# Reshaping a minibinder for a bacterial ASCH domain-containing protein

The target is a bacterial ASCH domain-containing protein.

Target sequence: MAEMKRLIFGEGLMFPTLTGEKQITLRKYRAGSHDFVKGEVIRGEFKDGLNVLLQITADTEKKPFNELTDAEAQADGFNNAEDAFNGLKDYYPDLQKTDLLATIRYEIVKVDGTHAVSINEYAQ

Starting binder: SNRARAERVLELIRELLRIPDPGSERAHAVIVEAYNVLLDLVRSGDAEARREARRLAARLEAAREAMQ

The predicted pose of the binder on its target:
């Protein structure tokens, strides 16, 4: 039985995810952590113990950060690609434009009643 | 109906505020149900319903914070 994969979301992202305004998240790629496949259902975890079920709408795209489009950055809630770089540097201080970026696409299925085990200090 | 959904969220918010322990399983279940009704409201596709959902989400969050 496969264990459900998780994505952890920062503060203030619950409603944009609920509305579908946020259907993409950008992460510094790390092998084994962000490799999602189109069609799979994962758990999105939010602050205060709220979880959602997300359906992955495309295989995780992996490309250098310098290939990120403004449209992709805007879909994650940034003003443009440069804003996304600066924002992500807060979480990855050594981030370089040549680092691989994971682009993860999803849509919400439902709010899940399962408690989150802990509040993450890491925000995105 | 979207009116019924909005009224249900308000009802759930009132129920939440009556729960003595904000960390209880009951409080959690009420919050989850409220968010799922909000999701239904958003999914109706109506722009007014989306704006109402945003206002109700703000009220729900204020209630959750008041319980802390």
């Amino acid at each position: 039985m496969a264990e459900m994969k998780r994505l952890i979301f920062g503060e203030g992202l619950m409603f944009p995810t609920l509305t579908g305004e946020k259907q993409i998240t950008l992460r510094k790629y790390r092998a084994g952590s962000h490799d999602f496949v189109k069609g799979e259902v994962i758990r999105g975890e939010f602050k205060d113990g709220l979880n959602v079920l997300l359906q992955i709408t495309a295989d995780t795209e992996k490309k250098p950060f310098n290939e990120l489009t403004d449209a992709e950055a805007q879909a994650d809630g940034f003003n443009n690609a440069e804003d996304a770089f600066n924002g992500l540097k807060d979480y990855y201080p050594d981030l370089q434009k040549t680092d691989l970026l994971a682009t993860i696409r999803y849509e919400i299925v439902k709010v899940d009643g399962t408690h989150a085990v802990s509040i993450n200090e890491y925000a995105q | 109906s979207n009116r019924a959904r909005a009224e249900r969220v308000l009802e759930l918010i009132r129920e939440l505020l009556r729960i003595p322990d904000p960390g209880s399983e009951r409080a959690h279940a009420v919050i989850v149900e409220a968010y799922n009704v909000l999701l239904d409201l958003v999914r109706s596709g109506d722009a007014e319903a989306r704006r109402e959902a945003r206002r109700l989400a703000a009220r729900l969050e204020a209630a959750r914070e008041a319980m802390q």

All structures and binding effects here are computed predictions, not laboratory measurements.

## Step 1: L39A, R64I

Is the L39A/R64I variant a stronger binder than the starting design, our baseline?

Prediction: No, weaker. Originally, Leu39 on binder helix 2 touches target Leu18 and Lys110, while Arg64 on helix 3 salt-bridges target Asp48. Alanine is shorter and isoleucine uncharged, but no reliable complex emerges to show which matters.

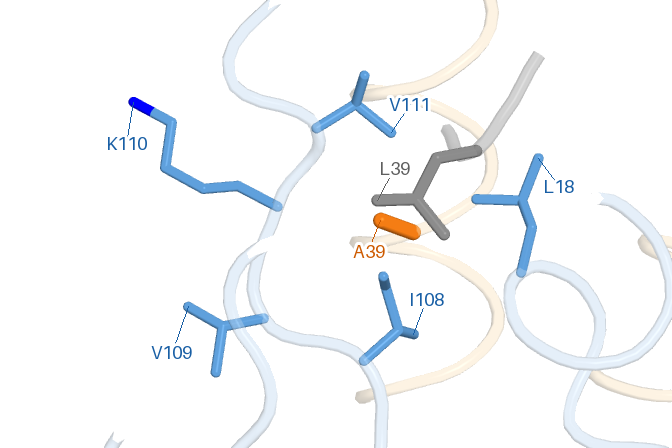
L39A near target Leu18 and Lys110, with the old side chain gray, the new orange and target residues blue. Throughout, dashed lines are the polar contacts of just the one model drawn; the description keeps to bonds found in a majority of the models.

## Step 2: H28R, Y35M, R64I

Do H28R, Y35M and R64I undermine what the baseline does well?

Prediction: No, they build on it, and this variant becomes the baseline. On helix 2, Met35 keeps tyrosine's contacts with target Met14, Leu50 and Val111 and adds Phe15 and Leu18; its flexible chain may fit this hydrophobic patch better. Ile64 trades target Asp48 and Leu50 for Phe15. Arg28 hydrogen-bonds to target His115 instead of Gly113. No replacement can claim sole credit.

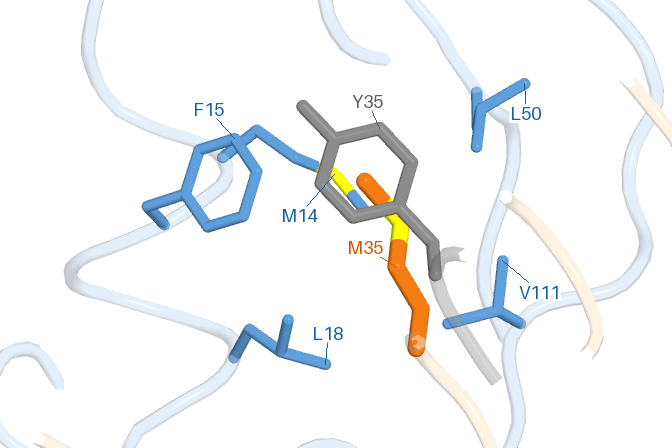
Y35M among target Met14, Phe15, Leu18, Leu50 and Val111.

## Step 3: V32I, L39A

How would V32I and L39A change the interaction?

Prediction: They would weaken it greatly. Ile32, on helix 2, settles against target Leu50 and Gly113, but Ala39 loses target Val109 and Lys110. Binder Arg43 and Arg54 also lose polar links to target Ile108 and Glu21, respectively, which may contribute.

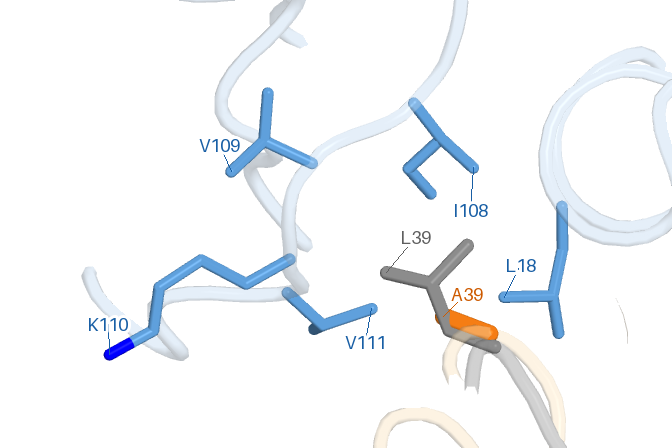
L39A beside target Ile108, Val109 and Lys110.

## Step 4: A6R, V32I, E61Q

How do A6R, V32I and E61Q look for binding?

Prediction: Poor; binding deteriorates. Arg6, on helix 1, makes no lasting contact, Ile32 meets target Gly113, and Gln61, on helix 3, retains target Phe15. Binder Met35 loses target Met14, a possible cost.

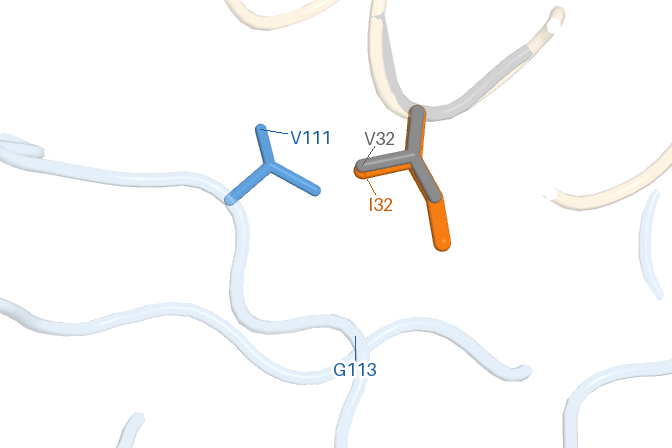
V32I near target Val111 and Gly113, with the old binder superimposed.

## Step 5: V32I, S44F, A57G

Is the V32I/S44F/A57G variant going to bind worse?

Prediction: Yes, worse. Before and after, positions 32 and 57 only graze the target, and 44 has no stable contact. The cause may be indirect: binder Arg43 loses its salt bridge to target Glu107 and moves its hydrogen bond from target Ile108 to Val109.

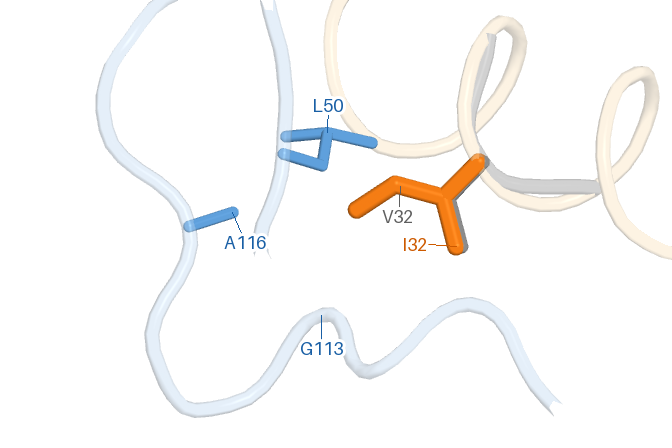
V32I near target Leu50, Gly113 and Ala116, with the old binder superimposed.

## Step 6: V32R, R54D, E61W

Would V32R, R54D and E61W help or hurt?

Prediction: Hurt, badly, leaving no dependable binding arrangement. On helix 3, Arg54 pairs with target Glu21, which aspartate would probably repel. Arg32 and Trp61 may also crowd target Val111 and Phe15, respectively.

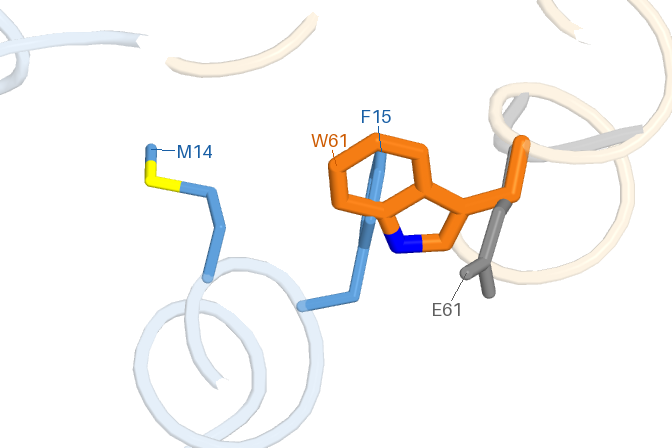
E61W overlaid on the earlier pose, near target Met14 and Phe15.

## Step 7: M35R, L39M, E61R

Is the M35R/L39M/E61R variant a stronger binder than the baseline?

Prediction: No, far weaker, and its placement is uncertain. Arg35 would put charge into the target's hydrophobic patch, a likely penalty. Met39 and Arg61 could also disturb packing against target Ile108 and Phe15.

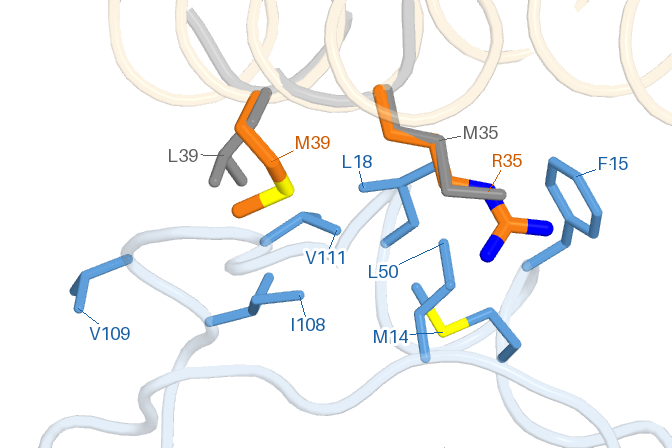
M35R and L39M overlaid on the earlier pose, near target Leu18, Leu50 and Ile108.

## Step 8: R28H, V32I, M35Y

Do R28H, V32I and M35Y undermine the baseline's strengths?

Prediction: Yes, severely, with no trustworthy complex to inspect. Restoring the rigid Tyr35 may forfeit methionine's reach to target Phe15 and Leu18, though Ile32 also recurs in losing variants.

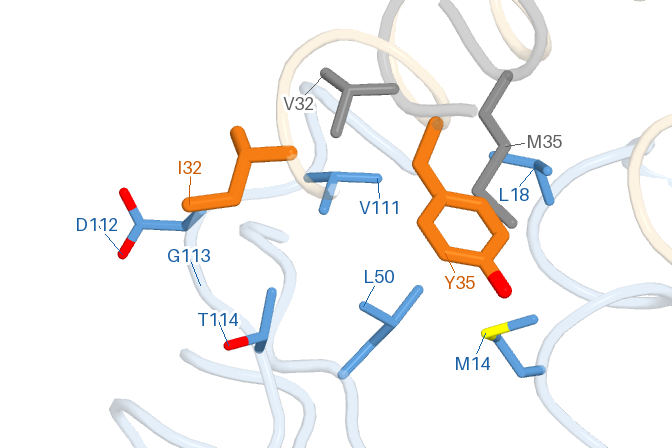
M35Y and V32I near target Met14, Leu50 and Val111.

## Step 9: L39F, A53Q

How would L39F and A53Q change the interaction?

Prediction: They would weaken it sharply, leaving the geometry unresolved. Binder Leu39 lies against the target strand at Ile108 to Lys110, and Ala53, on helix 3, brushes target Thr19. Larger side chains may not fit.

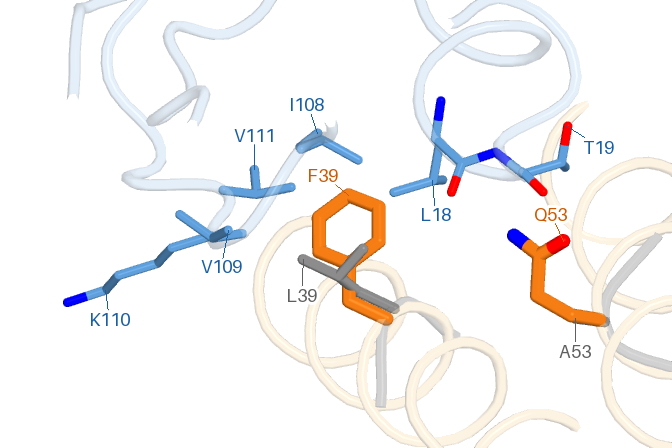
L39F and A53Q overlaid on the earlier pose, near target Thr19 and Ile108.

## Step 10: L39F, R54V, I64E

How do L39F, R54V and I64E look for binding?

Prediction: Very poor; binding deteriorates steeply, without a convincing complex. Phe39 again adds bulk, Val54 cannot salt-bridge target Glu21, and Glu64 would bring charge beside target Phe15. Any could contribute.

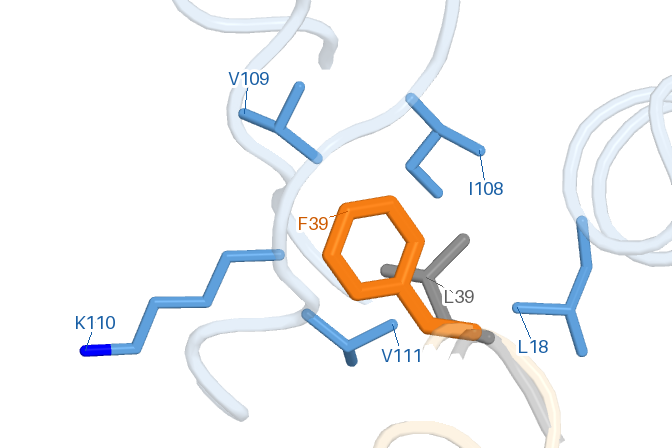
L39F overlaid on the earlier pose, near target Leu18 and Ile108.

## Step 11: I31M, N36I, L39H

Is the I31M/N36I/L39H variant going to bind worse?

Prediction: Yes, much worse. On helix 2, Ile36 still touches target Val111 but cannot reproduce asparagine's hydrogen bond to its backbone, a plausible cost. Met31 loses a faint contact with target Leu50, while polar His39 sits among hydrophobic target Leu18, Ile108 and Val111.

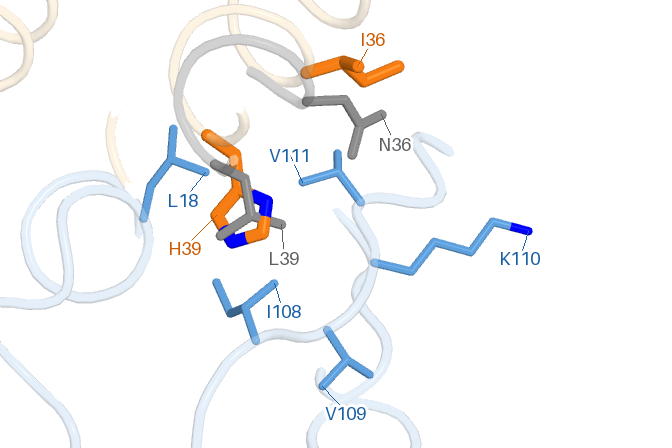
L39H and N36I near target Leu18, Ile108 and Val111.

## Step 12: V32L, A57Y, E61L

Would V32L, A57Y and E61L help or hurt?

Prediction: Hurt, considerably. Leu32 meets target Val111 to Gly113, and Tyr57, on helix 3, reaches target Met14, Phe15 and Asp48. Yet the binder shifts: its Met35 and Leu61 lose target Phe15, and its Leu39 loses target Ile108 and Val109. Added bulk seems to displace more useful contacts.

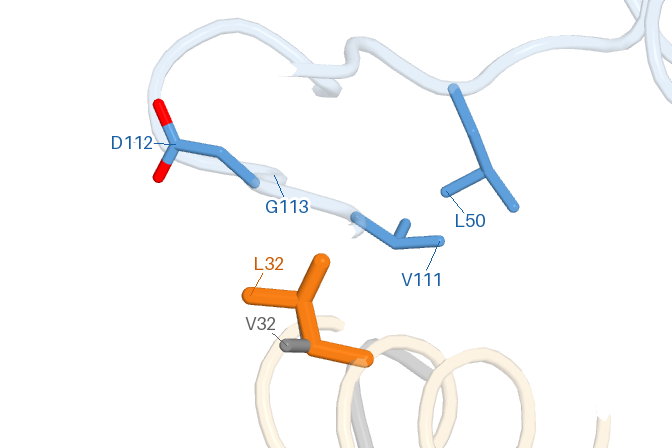
V32L near target Val111, Asp112 and Gly113, with the old binder superimposed.

## Step 13: V30T, L39A, A57G

Is the V30T/L39A/A57G variant a stronger binder than the baseline?

Prediction: Yes, stronger, and it becomes the baseline. Thr30, on helix 2, stays off the interface; Ala39 only skims target Leu18 and Ile108; Gly57, like alanine, brushes target Phe15 and Thr19. These light contacts do not explain the gain. L39A and A57G both appear in earlier losses, so their companions evidently matter.

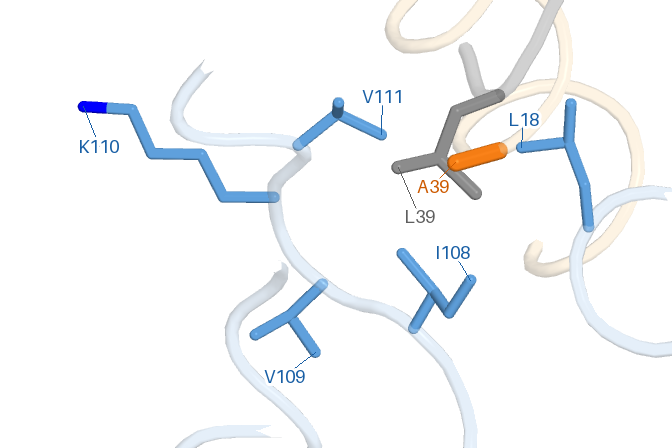
L39A near target Leu18 and Ile108.

## Step 14: N36W, G57Y

Do N36W and G57Y undermine what the baseline does well?

Prediction: Yes, drastically, and no credible complex remains. Trp36 probably sacrifices the hydrogen bond to target Val111, while Tyr57 may crowd target Phe15.

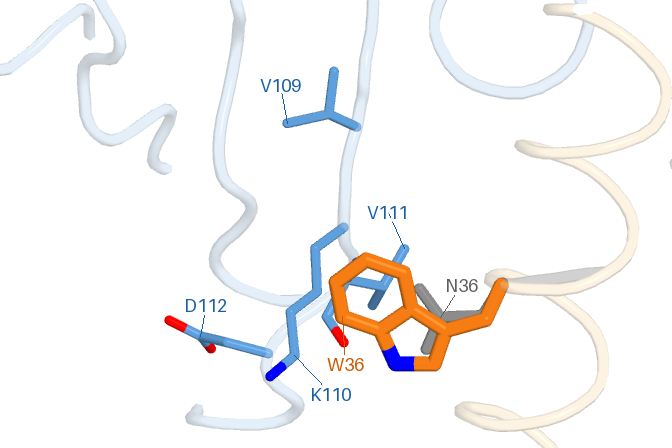
N36W overlaid on the earlier pose, near target Lys110 and Val111.

## Step 15: R28H, R59E

How would R28H and R59E change the interaction?

Prediction: They would strengthen it, so both join the baseline. Binder Arg28 by now hydrogen-bonds to the backbone of target Gly113. His28 keeps that bond and adds packing against target Leu50, perhaps because its compact ring fits there. Glu59, on helix 3, has no stable contact, though an indirect contribution remains possible.

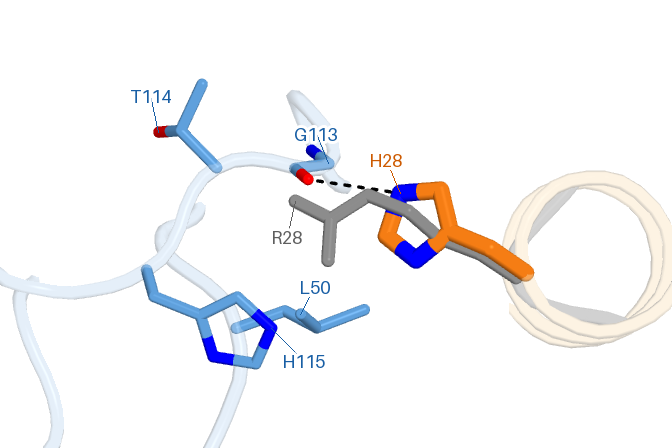
R28H near target Leu50, Gly113 and His115.

## Step 16: V9A, L41R, V42I

How do V9A, L41R and V42I look for binding?

Prediction: Very poor; binding falls markedly. Ile42 keeps valine's contacts with target Thr19 and Ile108. Ala9 (helix 1) and Arg41 (helix 2) lie outside the interface, yet binder His28, Leu38 and Ile64 lose target contacts. Shrinking one hydrophobic residue and charging another may disturb the binder's fold.

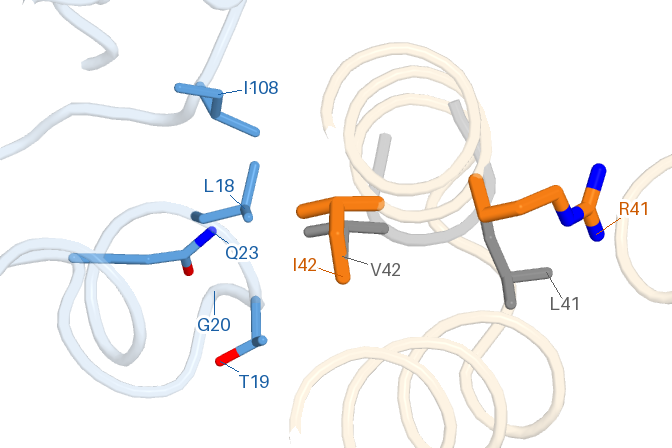
V42I and L41R near target Thr19 and Ile108.

## The resulting design

The best design comes from step 15 and is predicted to bind far better than the start. It carries V30T, Y35M, L39A, A57G, R59E and R64I, with His28 restored.

Final binder: SNRARAERVLELIRELLRIPDPGSERAHATIVEAMNVLADLVRSGDAEARREARRLGAELEAAIEAMQ

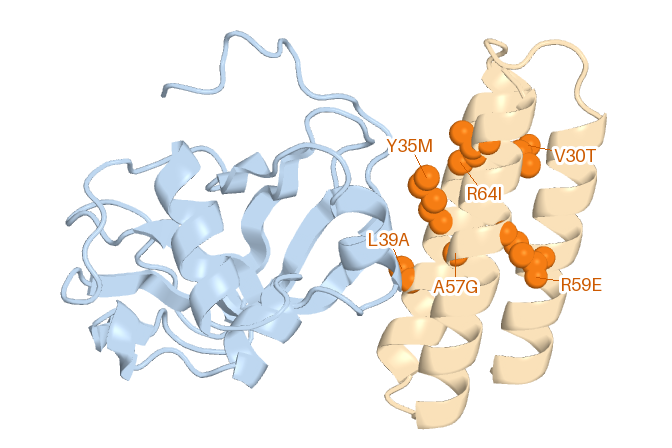
The final complex, with the target pale blue, the binder pale orange and changed side chains as orange spheres.

What does this target want? The predictions favor nonpolar coverage of its hydrophobic patch: flexible binder Met35 at the center, Leu38 on target Leu18, Val42 on target Thr19 and Ile108, and Leu60 and Ile64 joining Glu61 around target Phe15.

They also favor polar anchors. Binder His28, Asn36 and Arg43 hydrogen-bond to the target backbone at Gly113, Val111 and Ile108, respectively, and binder Arg43 and Arg54 offer positive charge to target Glu107 and Glu21.

Small residues at binder positions 39 and 57 suit the best combination. The predictions disfavor variants with aromatic rings there, anything tried in place of Val32, charge at 35, or loss of Asn36 or Arg54. Because every step combines replacements, each preference remains an inference.